# Heavy-chain and light-chain residues facing a PapB/FocB-family regulator

The target is a PapB/FocB family fimbrial expression transcriptional regulator from Enterobacteriaceae, possibly one domain of it: MSSLLNGGKMFLHLRPGEVSDEMFYSLIDLSSIRSEKVVNALRDHFVESKRRVDVCSKYNVNPGYLSIKIKELQGINSKAINYYQHYNQKMGVTKIS

The starting binder is an antibody Fv, a heavy-chain and a light-chain variable domain, each numbered sequentially from its first residue: VH: QVQLQESGPGLVAPSQSLSITCTVSGFSLTYYSVNWVRQPPGKGLEWLGMILPLGITEYNSALKSRLSISKDNSKSQVFLKMNSLHTDDTARYYCARGRIRRMDYWGQGTTLTVSS VL: DIVLTQSPASLSASVGETVTITCRASGNVDNFLAWYQQKQGKSPQLLVYSASNLADGVPSRFSGSGSGTQYSLKINSLQPEDFGSYYCQHDSTYPYTFGGGTKLEIK

## The site

The antibody meets two target helices and the loop between them. The first helix offers Asp21, Glu22, Met23, Tyr25, Ser26, Asp29 and Leu30; the loop offers Ser31 to Arg34; the second helix offers Glu36, Val39 and Arg43. The surface is therefore largely acidic, with greasy patches and a basic spot at Arg34. The heavy chain covers most of it, while the light chain mainly meets Arg34.

Structures and outcomes alike are computed: a structure prediction model's view of the interface, not an assay, decides how each variant fares. Whether any of these designs really binds is unknown. Each variant is compared with the current lead, which at first is the starting binder.

## Third loops of the heavy and light chains

Here is what heavy-chain arginine 99 to glutamine is predicted to do to this binder: it lowers affinity. The current lead stays. Arg99 lies in the third heavy-chain loop, where it rests against target Tyr25 and forms a salt bridge with target Glu36. With Gln99, the model no longer settles on a reliable placement. Glutamine is polar but uncharged, so losing the charge pair with Glu36 is a likely reason.

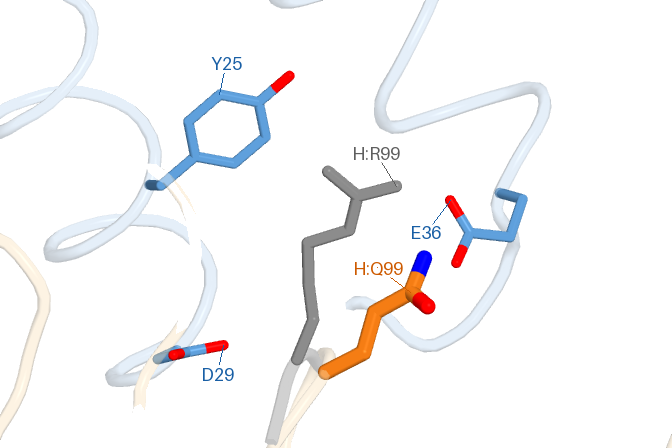
Heavy-chain arginine 99 to glutamine, with old side chain gray, new one orange and target Tyr25, Asp29 and Glu36 blue; the variant is laid onto the earlier design's pose. Here and below, any dashes link polar atoms that lie close in one sampled model; a bond that most other predictions lack is treated as absent in the text.

Basically, light-chain serine 92 to aspartate is predicted to push binding downward, and the current lead is kept. Ser92 has no steady contact with the target, although its neighbor Asp91 forms a salt bridge with target Arg34. A second acid beside Asp91 might look attractive for that arginine, yet the model finds no dependable placement for Asp92. The contacts do not explain the loss.

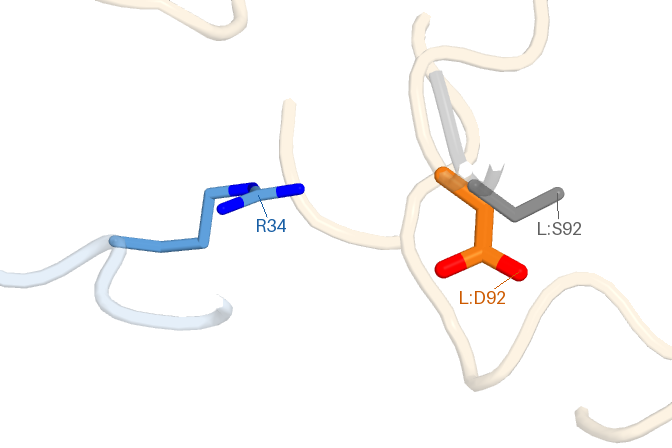
Light-chain serine 92 to aspartate, shown with target Arg34 and laid onto the earlier design's pose.

## First loops of the heavy and light chains

What heavy-chain threonine 30 to serine produces, where the target is concerned, is expected to be essentially unaltered binding. The swap is not carried forward. Thr30, in the first heavy-chain loop, lies against target Glu22. Ser30 stays there and adds a hydrogen bond to Glu22, while heavy-chain Arg102 gains a salt bridge with target Glu36. Serine and threonine are both small and carry a hydroxyl, which plausibly makes them interchangeable here.

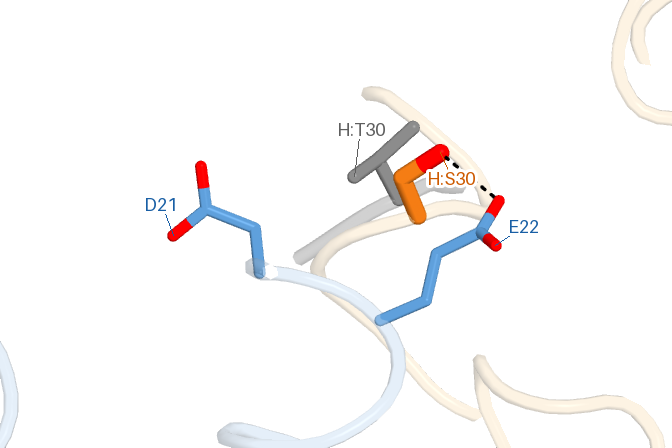
Heavy-chain threonine 30 to serine, beside target Asp21 and Glu22.

Of the two, the current lead and the light-chain phenylalanine 32 to glutamate variant, the better predicted binder is the current lead, which remains in place. Phe32, in the first light-chain loop, lies over target Ser32 and Arg34. Glu32 has no reliably modelled position. Its negative charge could in principle suit Arg34, but that does not appear to make up for the lost aromatic surface.

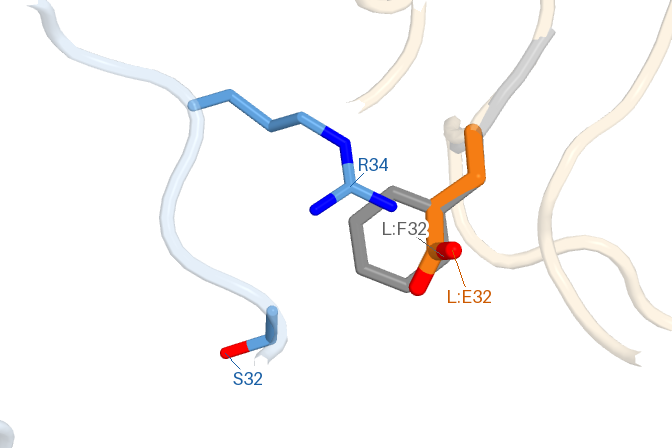
Light-chain phenylalanine 32 to glutamate, near target Ser32 and Arg34, laid onto the earlier design's pose.

## Center and base of the third heavy-chain loop

Here is what heavy-chain isoleucine 100 to tryptophan is predicted to do to this binder: it lowers affinity, so the current lead stands. Ile100 nestles among target Arg34, Glu36 and Val39, and its backbone hydrogen-bonds to target Asp29. With Trp100 the model loses confidence in the arrangement. Tryptophan is also hydrophobic but much larger, so it may simply be too bulky for the space isoleucine fills.

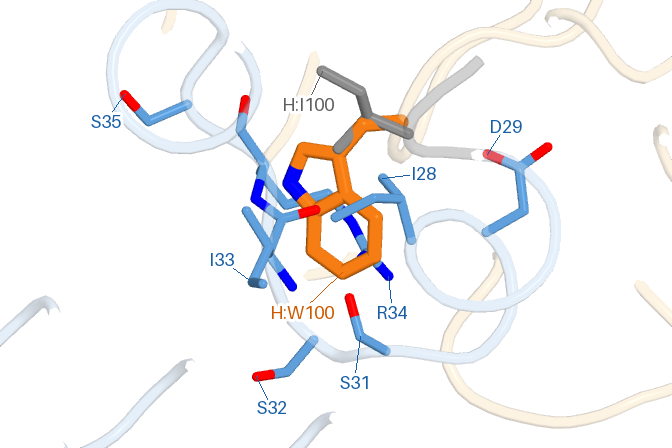
Heavy-chain isoleucine 100 to tryptophan, among target residues Ile28 to Ser35, including Asp29 and Arg34, laid onto the earlier design's pose.

Basically, heavy-chain glycine 98 to serine is predicted to push binding upward, and this variant becomes the current lead. Residue 98 sits at the base of the third loop and, before and after, comes only marginally near target Asp29. The changes appear elsewhere: the salt bridge to target Glu36 passes from heavy-chain Arg99 to Arg102, and light-chain Tyr94 now touches target Leu30. Ser98 itself makes no new contact that would account for the gain.

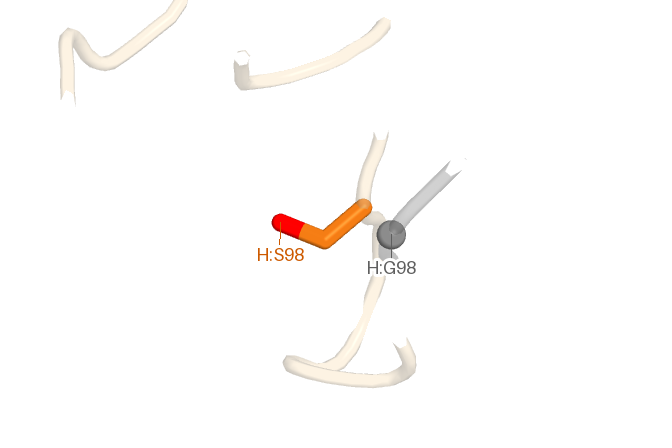
Heavy-chain glycine 98 to serine, a position with no target residue close enough to be drawn.

## First and second heavy-chain loops

What heavy-chain tyrosine 31 to arginine produces, where the target is concerned, is predicted to be tighter binding, and the swap is carried forward. Tyr31 lies against target Asp21 and Tyr25. Arg31 keeps both contacts and adds a salt bridge with Asp21. There are costs: it sits near the like-charged target Arg43, and the light chain loses a backbone hydrogen bond from Asp91 to Arg34 and the Tyr94 contact with Leu30. The new charge pair probably outweighs them.

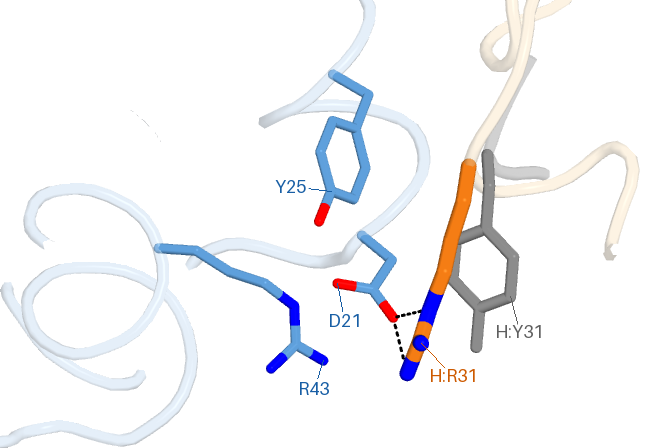
Heavy-chain tyrosine 31 to arginine, with target Asp21, Tyr25 and Arg43.

Of the two, the current lead and the variant combining heavy-chain leucine 54 to serine with heavy-chain isoleucine 100 to glutamate, the better predicted binder is the current lead, by a large margin; it is retained. Leu54, in the second loop, covers target Glu22 and Met23 while its backbone hydrogen-bonds to target Ser26. Ile100 keeps its place against Arg34, Glu36 and Val39. Neither replacement is confidently placed. Both swaps trade a greasy side chain for a polar or charged one, a plausible cause, but this pair cannot show which matters more.

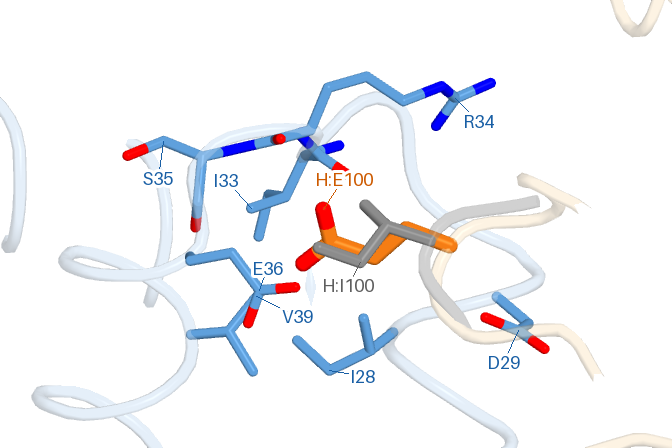
Heavy-chain isoleucine 100 to glutamate, near target Asp29, Arg34, Glu36 and Val39, laid onto the earlier design's pose.

## Arginines of the third heavy-chain loop

Here is what heavy-chain arginine 99 to tyrosine together with heavy-chain arginine 101 to tryptophan is predicted to do to this binder: it lowers affinity greatly. The current lead is unchanged. In its model, Arg99 again pairs with target Glu36 and touches Tyr25. The Arg101 side chain hydrogen-bonds to the backbone of target Asp29 and lies along Arg34, despite the like charge. Neither aromatic replacement finds a trustworthy position. Two positive charges vanish beside an acidic surface, which may explain the loss, though the swaps are not separated.

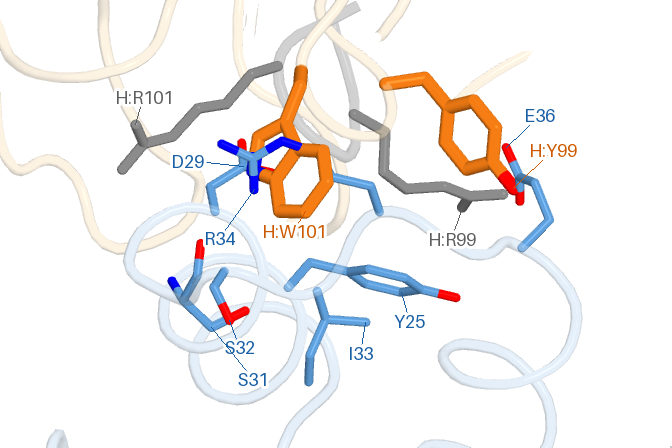
Heavy-chain arginine 99 to tyrosine and arginine 101 to tryptophan, with target Tyr25, Asp29, Arg34 and Glu36, laid onto the earlier design's pose.

## Heavy-chain contacts with the first helix, and the light-chain edge

Basically, heavy-chain threonine 30 to serine plus heavy-chain proline 53 to aspartate is predicted to push binding sharply downward, and neither swap is kept. Thr30 touches target Glu22 and shares a backbone-to-backbone hydrogen bond with it; Pro53 lies against Glu22, Tyr25 and Ser26. Both new residues lack a confident placement. Serine 30 alone is roughly neutral in the starting binder, so suspicion falls on Asp53, whose negative charge would sit near Glu22.

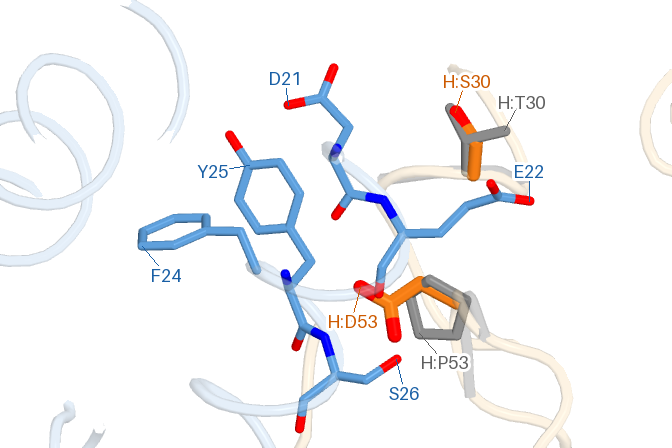
Heavy-chain threonine 30 to serine and proline 53 to aspartate, beside target Glu22, Tyr25 and Ser26, laid onto the earlier design's pose.

What heavy-chain threonine 30 to serine with light-chain tyrosine 94 to phenylalanine produces, where the target is concerned, is predicted to be tighter binding, and both swaps enter the current lead. Ser30 preserves the contact and backbone hydrogen bond with target Glu22. Phe94, like Tyr94 before it, only grazes target Asp29 and Leu30. The listed contacts are the same before and after, so they do not explain the improvement or divide it between the two swaps.

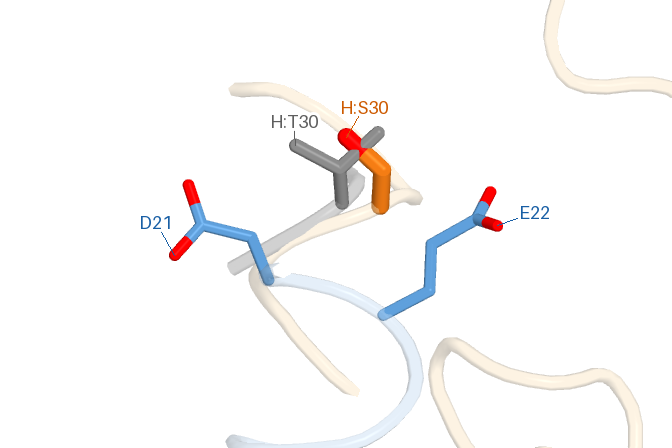
Heavy-chain threonine 30 to serine, beside target Asp21 and Glu22.

Of the two, the current lead and the variant joining heavy-chain leucine 52 to methionine with light-chain phenylalanine 32 to histidine, the better predicted binder is the variant, which becomes the current lead. Met52, in the second loop, keeps leucine's contacts with target Ser26, Asp29 and Leu30. His32 still covers target Arg34 but gives up Ser32. Both swaps preserve basic character, one hydrophobic and one aromatic, which may be why the site accepts them; the gain itself cannot be assigned to either.

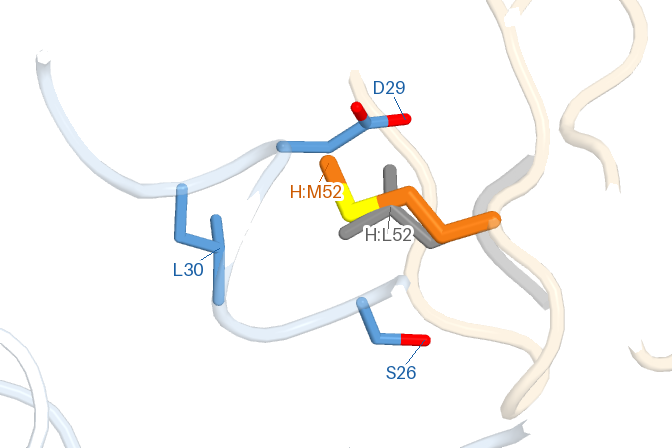
Heavy-chain leucine 52 to methionine, with target Ser26, Asp29 and Leu30.

## Second and third heavy-chain loops together

Here is what heavy-chain arginine 102 to lysine is predicted to do to this binder: it leaves affinity about the same, and the current lead keeps its arginine. The Arg102 side chain hydrogen-bonds to the backbone of target Arg34 and forms a salt bridge with target Glu36. Lys102 loses the former and retains the latter. The shared positive charge is probably what matters most here.

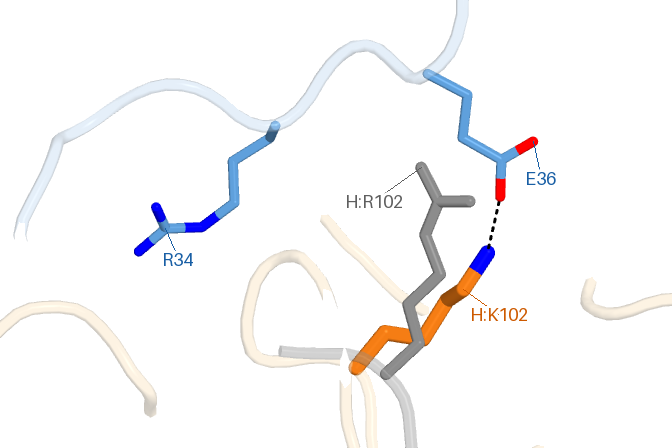
Heavy-chain arginine 102 to lysine, with target Arg34 and Glu36.

Basically, heavy-chain methionine 52 to histidine plus heavy-chain arginine 99 to valine is predicted to push binding far downward, so the current lead holds. Met52 lies on target Ser26, Asp29 and Leu30, and Arg99 now touches only Tyr25. Neither new side chain has a dependable position. Histidine is more polar than methionine and valine is much shorter than arginine; either change could hurt, and the pair does not separate them.

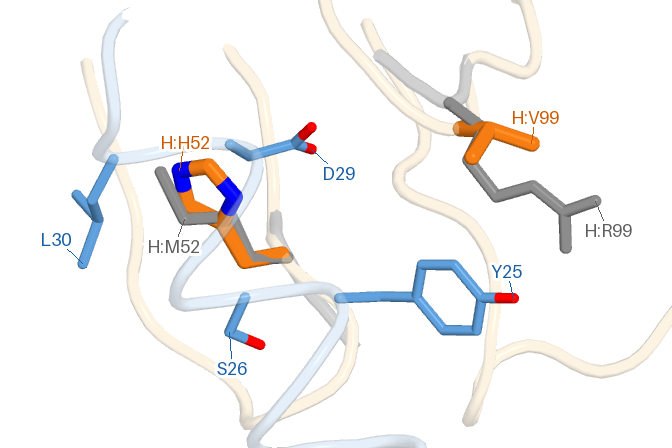
Heavy-chain methionine 52 to histidine and arginine 99 to valine, near target Tyr25, Ser26, Asp29 and Leu30, laid onto the earlier design's pose.

What heavy-chain arginine 99 to glutamine produces in this newer background, where the target is concerned, is predicted to be nearly unaltered binding; the swap is not adopted. Gln99 keeps the contact with target Tyr25, though the neighboring Ile100 loses its backbone hydrogen bond to Asp29. The same swap is unfavorable in the starting binder. There Arg99 pairs with Glu36, whereas here Arg102 does, which may be why the charge at 99 is less needed.

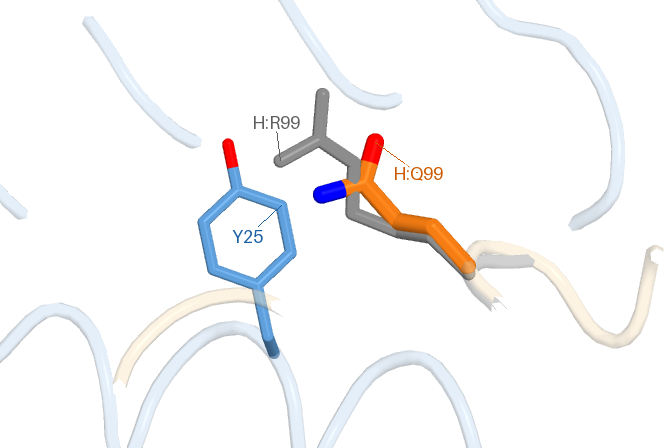
Heavy-chain arginine 99 to glutamine, against target Tyr25.

Of the two, the current lead and the heavy-chain leucine 54 to threonine variant, the better predicted binder is the current lead, by a wide margin. Leu54 still covers target Glu22 and Met23, with its backbone hydrogen-bonded to Ser26. Thr54 has no confident placement. Threonine is smaller and more polar, so the loss of greasy surface is the likely problem.

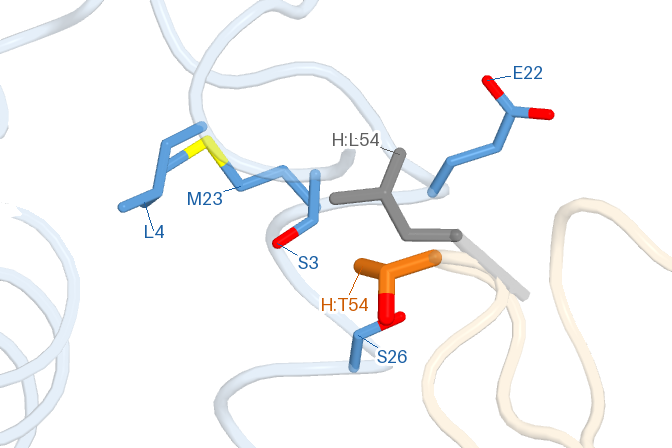
Heavy-chain leucine 54 to threonine, near target Glu22, Met23 and Ser26, laid onto the earlier design's pose.

## The final design

The best design overall is the lead that carries serine 30, arginine 31, methionine 52 and serine 98 in the heavy chain, and histidine 32 and phenylalanine 94 in the light chain. It is predicted to bind far better than the starting binder: VH: QVQLQESGPGLVAPSQSLSITCTVSGFSLSRYSVNWVRQPPGKGLEWLGMIMPLGITEYNSALKSRLSISKDNSKSQVFLKMNSLHTDDTARYYCARSRIRRMDYWGQGTTLTVSS VL: DIVLTQSPASLSASVGETVTITCRASGNVDNHLAWYQQKQGKSPQLLVYSASNLADGVPSRFSGSGSGTQYSLKINSLQPEDFGSYYCQHDSTFPYTFGGGTKLEIK

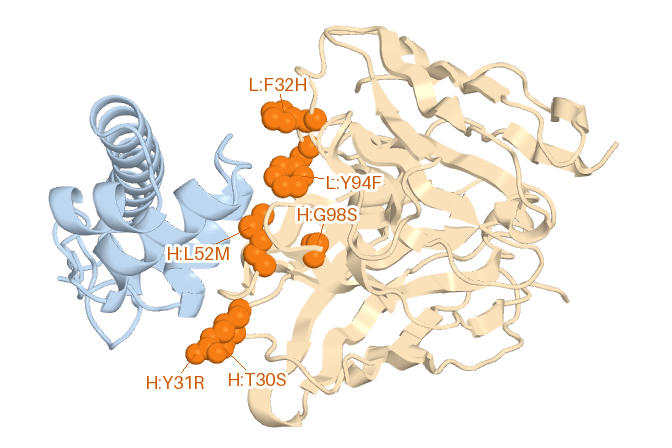
The whole final complex, with the target pale blue, the binder pale orange and the side chains that differ from the start as orange spheres.

## What this target wants from a binder

The predictions favor a heavy chain that pairs positive charge with the target's acids and sets compact, greasy side chains between them. Position 31 does well with arginine facing Asp21. Position 102 wants a positive charge for Glu36, from arginine or lysine. Position 99 tolerates glutamine only in the later background, where Arg102 holds Glu36; tyrosine and valine there appear only in losing pairs. Arg101 seems worth keeping, though its one replacement is also tested in a pair.

Leucine at 54 is the clearest hydrophobic need, since threonine alone costs a great deal. Isoleucine suits position 100 better than bulky tryptophan, and probably better than glutamate. Position 52 accepts leucine or methionine, with histidine doubtful. Proline 53 is best left alone, as aspartate probably clashes in charge with Glu22. Position 30 takes threonine or serine.

On the light chain, position 32 favors an aromatic ring over Arg34, phenylalanine or histidine, rather than glutamate. Asp91 supplies the salt bridge to Arg34, and adding another acid at 92 is unfavorable. Serine at heavy-chain 98 helps for reasons the contacts leave open.